# Nanobody design against a Streptomyces C40 family peptidase

The target was a C40 family peptidase from Streptomyces, possibly a single domain of it: LGDDSSASGRAAAAFSAAQSKIGSPYVYGASGPSSYDCSGLTSWAYAQAGVSIPRTSEAQAGIGTRLTRSQLQVGDLVFFFNDLHHVGLYAGNGQILHAPRTGTVVRYESMDTIGGPFMFGVRV

The starting nanobody, numbered sequentially along its chain, was: QVQLQESGGGLVQAGGSLRLSCAASGTIRPFDDAGWYRQAPGKERELVAGISSGGITNYADSVKSRFTISRDNAKNTVYLQMNSLKPEDTAVYYCAARRYDPSWGNYWGQGTQVTVSS

Structure prediction before any mutation:
Amino acid sequence: LGDDSSASGRAAAAFSAAQSKIGSPYVYGASGPSSYDCSGLTSWAYAQAGVSIPRTSEAQAGIGTRLTRSQLQVGDLVFFFNDLHHVGLYAGNGQILHAPRTGTVVRYESMDTIGGPFMFGVRV
Amino acid sequence: QVQLQESGGGLVQAGGSLRLSCAASGTIRPFDDAGWYRQAPGKERELVAGISSGGITNYADSVKSRFTISRDNAKNTVYLQMNSLKPEDTAVYYCAARRYDPSWGNYWGQGTQVTVSS
């Protein structure tokens, strides 16, 4: 897994953990182990990498330096909508891994089909 | 314009109960998801309980079995019944709601203080 204490090591470990949860149902307010909401998935994933991040997407948006789309690396947090109420993990190639909404599952999705604007990323 | 307003907070002795209410105005359509969060001084806001449109509930481990979330879609209101309250439940409690159609909306209330004295 490489050096899990570095930013790239933490992001890789978090992303790998989130990948193991593909297919898990979205449940509002859930943060694992069997169901997740958007920020519940990201917080759970980083906890598996040994890093505590805030529970809400809005709070997660404030924990680090804001990244433009071209600066994103796999595992970075990616925020959507002007009020920052949605977050996922960057998956490369303009995609995220996220828990989208009630009635869906943890899955990959294009950043361009989320239904609201990309705002910025954050490296944990 | 959609607004959420919490009520039912206050001062209560340890072991007591409170019922929080969260009323929506500016809409008659029920939300898809709703929940309660709390924030104690110097702490991050934490999820307390969530409820989906289908009635699926979720609770923080620290409140499981003591708190019950429910909703009344006819009144567009979400409730949090808090039993066996402890001093560590002291916080500002916030109602949150989410709607996905026709576009995603996320709404927060202003908060209501709950203080549990020993």
């Amino acid at each position: 897994l490489g050096d899990d204490s570095s930013a790239s090591g933490r992001a890789a470990a978090a992303f790998s953990a989130a990948q193991s949860k593909i297919g898990s149902p979205y449940v509002y307010g859930a943060s694992g182990p069997s169901s997740y909401d958007c920020s519940g998935l990201t917080s759970w994933a980083y906890a598996q990498a040994g890093v505590s991040i805030p529970r809400t997407s809005e709070a997660q948006a404030g924990i680090g330096t804001r990244l433009t789309r071209s600066q994103l690396q796999v595992g970075d947090l990616v925020f959507f909508f002007n009020d920052l109420h949605h977050v996922g993990l960057y998956a490369g190639n303009g995609q995220i891994l996220h828990a989208p909404r009630t009635g869906t599952v943890v899955r990959y999705e294009s950043m361009d089909t989320i239904g609201g604007p990309f705002m910025f990323g954050v490296r944990v | 314009q959609v607004q959420l307003q919490e009520s039912g907070g206050g001062l209560v002795q340890a072991g007591g109960s409170l019922r929080l209410s969260c009323a929506a105005s500016g809409t008659i359509r029920p939300f898809d998801d709703a929940g309660w969060y709390r924030q104690a001084p110097g702490k991050e806001r934490e999820l307390v309980a969530g409820i989906s449109s289908g009635g699926i509930t979720n609770y923080a481990d620290s409140v499981k079995s003591r708190f019950t979330i429910s909703r009344d879609n006819a009144k567009n209101t979400v409730y949090l019944q808090m039993n066996s309250l402890k001093p560590e439940d002291t916080a500002v409690y916030y109602c949150a709601a989410r709607r996905y159609d026709p576009s995603w909306g996320n709404y927060w209330g202003q908060g209501t203080q709950v203080t549990v004295s020993s």

All structures and binding outcomes here were computed, not measured.

## CDR1 and CDR3 beside target Y26 and Y28

The first candidate carried D33E in the binder's CDR1, and predicted binding was weaker than for the starting design, which served as the baseline. D33 had rested against target Y28 and hydrogen-bonded to target T102, whereas the variant could not be placed reliably. Glutamate keeps the negative charge but adds a methylene group, so the carboxylate's reach may have mattered.

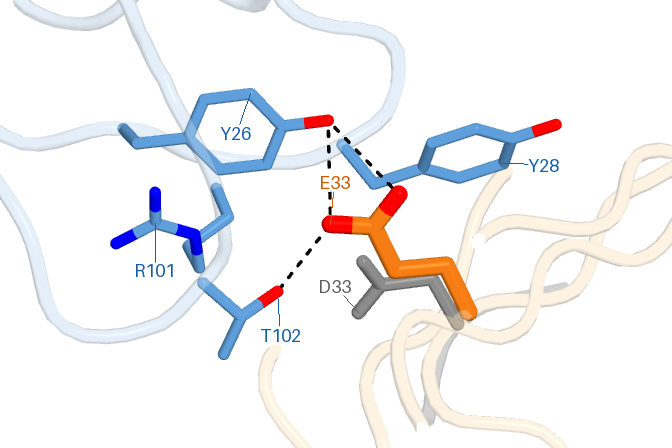
D33E with target Y26, Y28, R101 and T102, showing the old side chain in gray, the new one in orange and target residues in blue. The close-ups each come from a single predicted structure, whose polar contacts are dashed; the text goes by what most predictions agree on, which may be fewer bonds.

R98F, in CDR3, brought a large predicted loss. The arginine had formed a hydrogen bond with target Y26, and with phenylalanine the binding geometry became uncertain. A rigid, nonpolar ring may have been a poor substitute for a flexible, positively charged side chain.

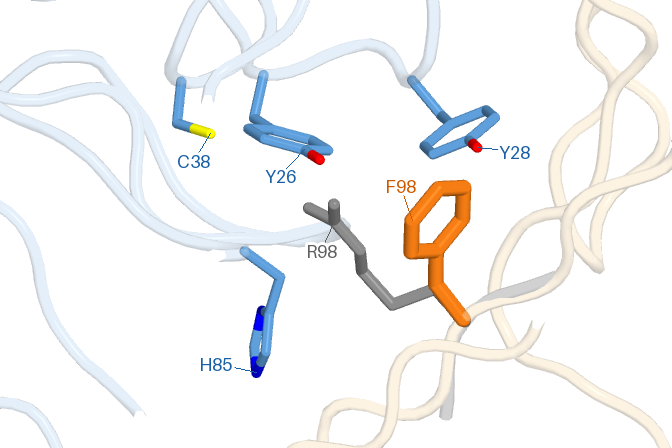
R98F laid onto the baseline's pose, with target Y26, Y28, C38 and H85.

R98L was expected to reduce affinity. No dependable complex emerged to show what replaced the bond to target Y26. Leucine is not aromatic, which suggested that phenylalanine's ring had not been the only difficulty.

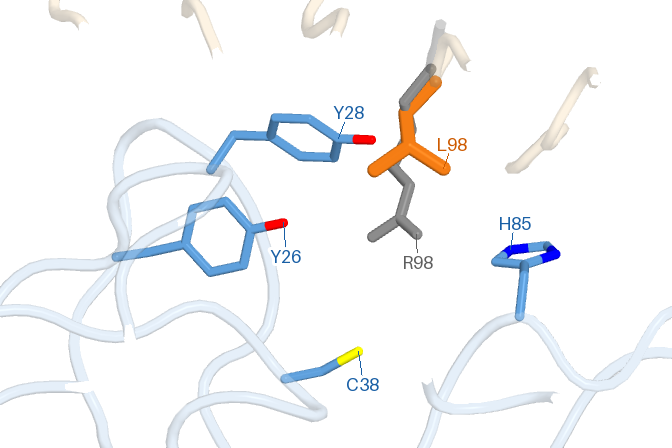
R98L with target Y26, Y28, C38 and H85.

With D33P, predicted affinity was much lower. The aspartate's contacts with target Y28 and T102 gave way to an unresolved binding mode. Proline has no side-chain hydrogen-bond acceptor and also restricts the backbone, and either property could have disturbed CDR1.

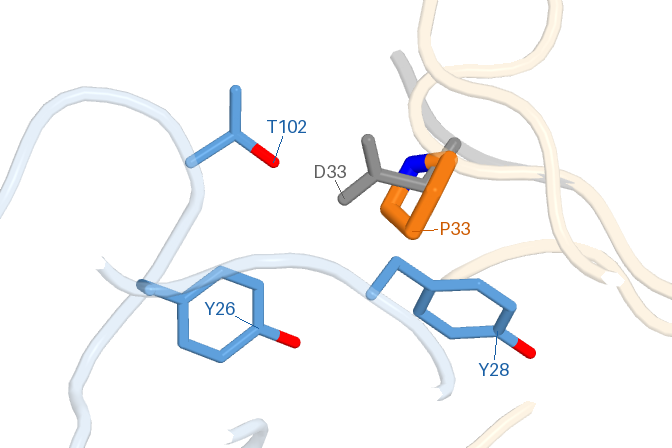
D33P laid onto the baseline's pose, with target Y26, Y28 and T102.

R98M was predicted to diminish binding sharply, and its placement on the target was unreliable. Methionine approximates arginine's long, flexible stem but lacks the charged tip that had reached target Y26. Together with phenylalanine and leucine, it suggested that hydrophobic bulk alone did not suit this position.

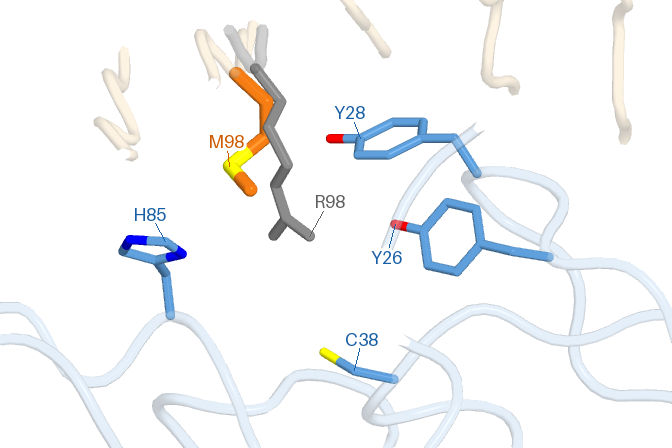
R98M with target Y26, Y28, C38 and H85.

## The patch around target H85 and the margins of Y28

N106F, later in CDR3, gave much weaker predicted binding. The asparagine had lain against target H85, but the variant had no well-defined position on the target. With the acidic target residues E58 and D83 nearby, this polar patch may have accommodated a small amide more easily than a phenyl ring.

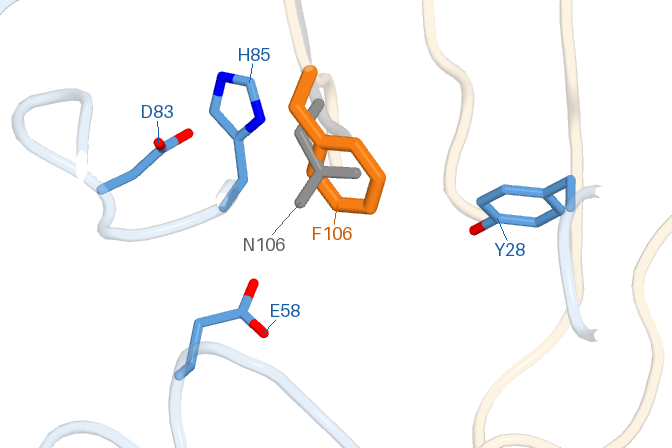
N106F with target Y28, E58, D83 and H85.

For G50N, in CDR2, the result was a large predicted loss. Glycine had only grazed target Y28, and no trustworthy arrangement was obtained with asparagine. Because glycine has no side chain, its slight contact may have marked space that the tyrosine needed.

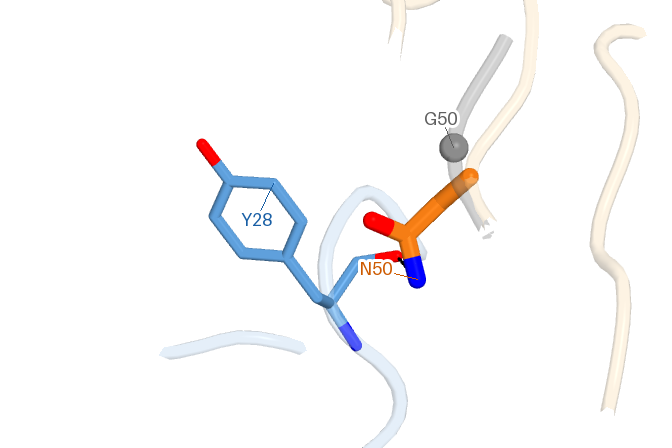
G50N with target Y28.

A96L, at the base of CDR3, was expected to reduce affinity greatly. Alanine had made only marginal contact with target Y28, and the leucine variant did not settle convincingly on the target. The branched side chain may have crowded the tyrosine or neighboring binder residues.

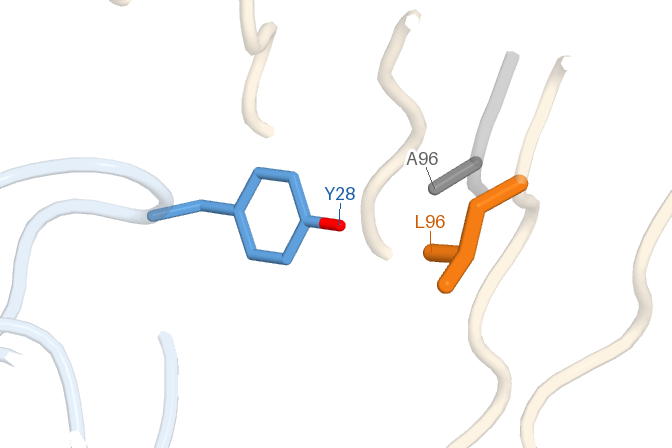
A96L with target Y28.

The candidate G50S + Y100L had far lower predicted affinity. In the baseline, G50 brushed target Y28 while Y100, in CDR3, leaned on target R101; the variant's contacts could not be assigned with confidence. Serine added bulk, and leucine removed an aromatic face of the kind that often pairs well with arginine. Either mutation, or both, could have been responsible.

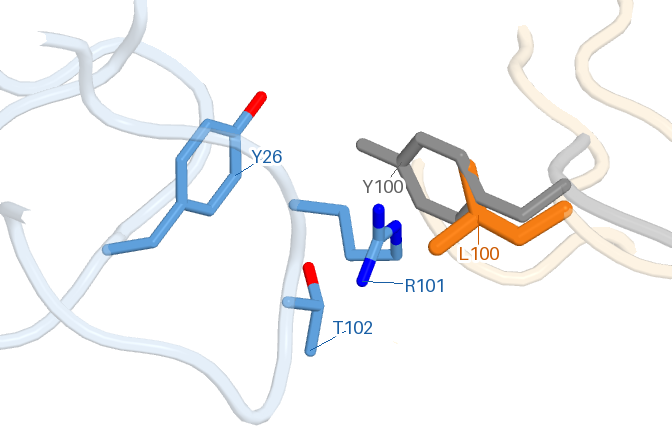
Y100L with target Y26, R101 and T102.

N106R produced a predicted loss. The arginine kept the asparagine's contact with target H85 and added a salt bridge to target E58. Elsewhere, binder W104 gained packing against target P100, and binder R98 switched its hydrogen bond from target Y26 to H85. These contacts did not readily explain the result. An exposed salt bridge may contribute little once the costs of shedding water and immobilizing a long side chain are paid.

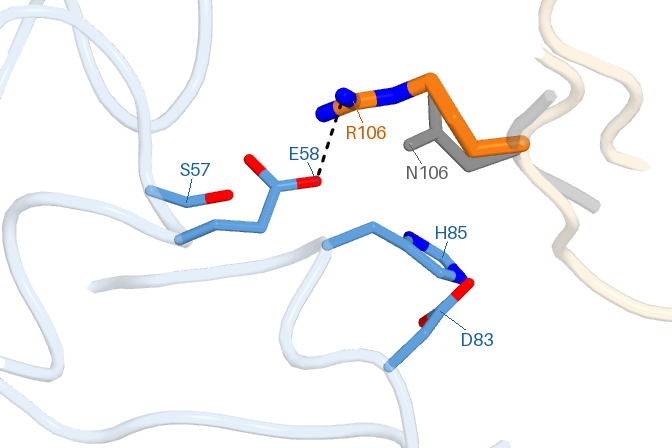
N106R with target S57, E58, D83 and H85.

## The loop carrying target R101 and T102, and its neighbors

D33Y was predicted to diminish binding severely. Where aspartate had touched target Y28 and bonded to target T102, tyrosine left the complex poorly defined. Its hydroxyl can form hydrogen bonds, but at the end of a bulky ring. The substitutions tried here all pointed to a need for a short polar side chain.

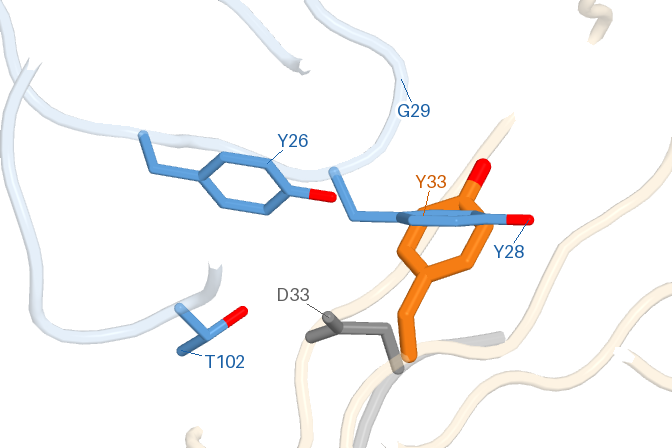
D33Y laid onto the baseline's pose, with target Y26, Y28, G29 and T102.

I51L + Y100W gave a predicted gain and became the new baseline. In CDR2, I51 had made no consistent target contact, and L51 only skimmed target Y28. Y100 had packed against target R101, whereas W100 lay against target Y26, R101 and T102 and hydrogen-bonded to T102. Tryptophan's broad indole ring and NH donor plausibly suited this mixed aromatic and polar surface, although the mutations were not tested separately. Binder R98 lost its hydrogen bond to target Y26, so that bond was apparently dispensable.

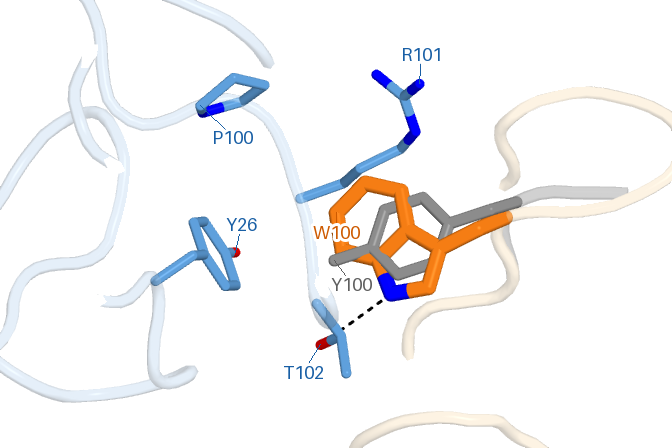
Y100W with target Y26, P100, R101 and T102.

When D33E was made on this new baseline, predicted binding was much weaker. D33 had still been contacting target Y28 and bonding to target T102, and glutamate again left the binding mode in doubt. Seeing this in both backgrounds strengthened the inference that length mattered even when charge was preserved.

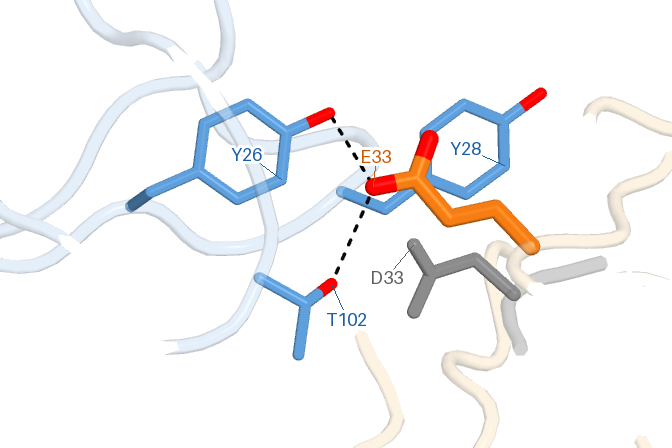
D33E with target Y26, Y28 and T102.

A34M, next door in CDR1, led to a large predicted loss. Alanine and methionine both made only glancing contact with target Y28, but binder W100 lost its packing and hydrogen bond with target T102. The larger side chain may have acted indirectly, shifting the binder's loops enough to pull the tryptophan away.

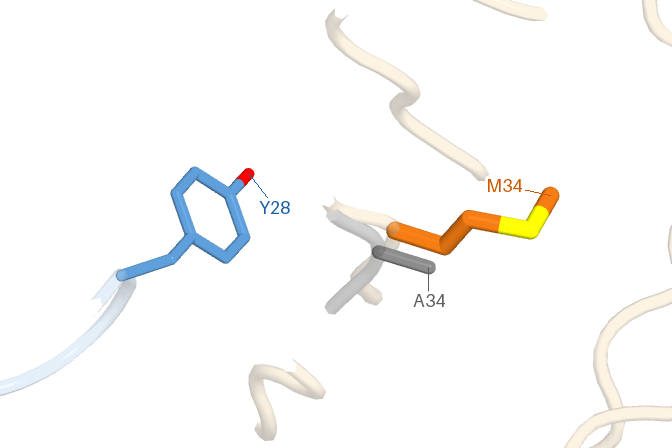
A34M with target Y28.

W100F + N106R was expected to reduce affinity substantially. F100 retained packing on target R101 but lost the tryptophan's contacts with target Y26 and T102, including the hydrogen bond, which a phenyl ring cannot supply. N106 had hydrogen-bonded to target E58 in this baseline; R106 formed a salt bridge there instead and stayed against target H85. Binder N58 moved its hydrogen bond from the backbone of target Y28 to that of G29, and binder R98 gained a hydrogen bond to target H85. The smaller ring was a plausible contributor, but N106R alone had already given a predicted loss, so the effects could not be separated.

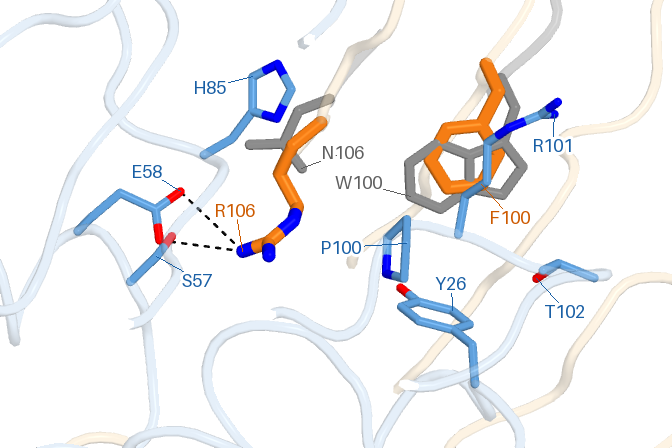
W100F + N106R with target Y26, S57, E58, H85, P100, R101 and T102.

R98K was predicted to boost binding and was carried forward. In the baseline, R98 packed against target Y28 and hydrogen-bonded to the backbone of target H85. Lysine kept the packing without that bond, so its own contacts did not explain the gain. Unlike the nonpolar replacements tried on the starting design, it preserved the positive charge, and its smaller tip may have fitted more easily.

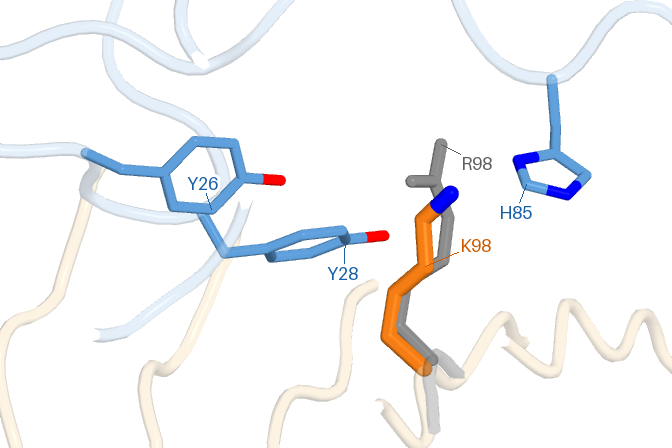
R98K with target Y26, Y28 and H85.

## The assembled interface

The best design combined I51L + R98K + Y100W. Its predicted binding was much stronger than that of the starting nanobody, though the modelled interface was only moderately confident.

Its sequence was: QVQLQESGGGLVQAGGSLRLSCAASGTIRPFDDAGWYRQAPGKERELVAGLSSGGITNYADSVKSRFTISRDNAKNTVYLQMNSLKPEDTAVYYCAAKRWDPSWGNYWGQGTQVTVSS

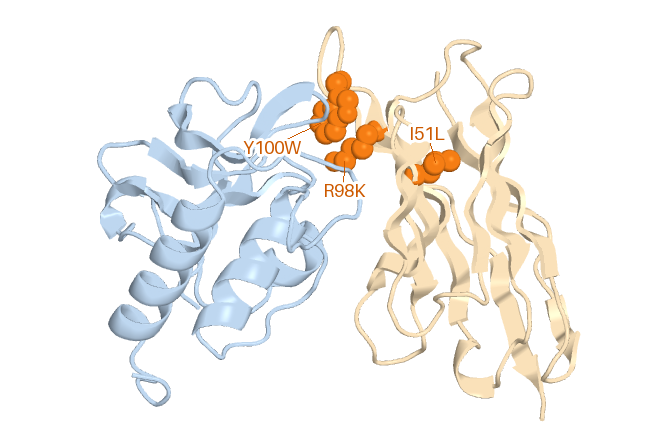
The whole final complex, with the target in pale blue, the binder in pale orange and side chains that differ from the start as orange spheres.

## What the predictions favor

Target Y28 was the hub of the modelled interface. Binder D33 and K98 packed against it, Y37 hydrogen-bonded to it, and N58 bonded to its backbone. The predictions favored a short aspartate at binder position 33, reaching target T102, and a flexible, positively charged residue at 98, preferably lysine. At 100 they favored tryptophan, spanning target Y26, R101 and T102, although it was only tested alongside L51. At 106 they favored a modest polar amide, with N106 finally resting on target H85 and bonding to target D83.

Other contacts came from positions that were never varied, so their preferences remained unknown. Binder W104 covered target F81, H85, H86, P100 and R101, and binder D101 formed a salt bridge with target R101. Binder I56 met target V27, while the framework residues Y37, E44 and L47 met target T56, P54, and G29 and R55, respectively.

The predictions argued against enlarging binder A34, G50 or A96 beside target Y28, lengthening or removing the acid at 33, making 98 nonpolar, and placing phenylalanine or arginine at 106, even where arginine could add a salt bridge.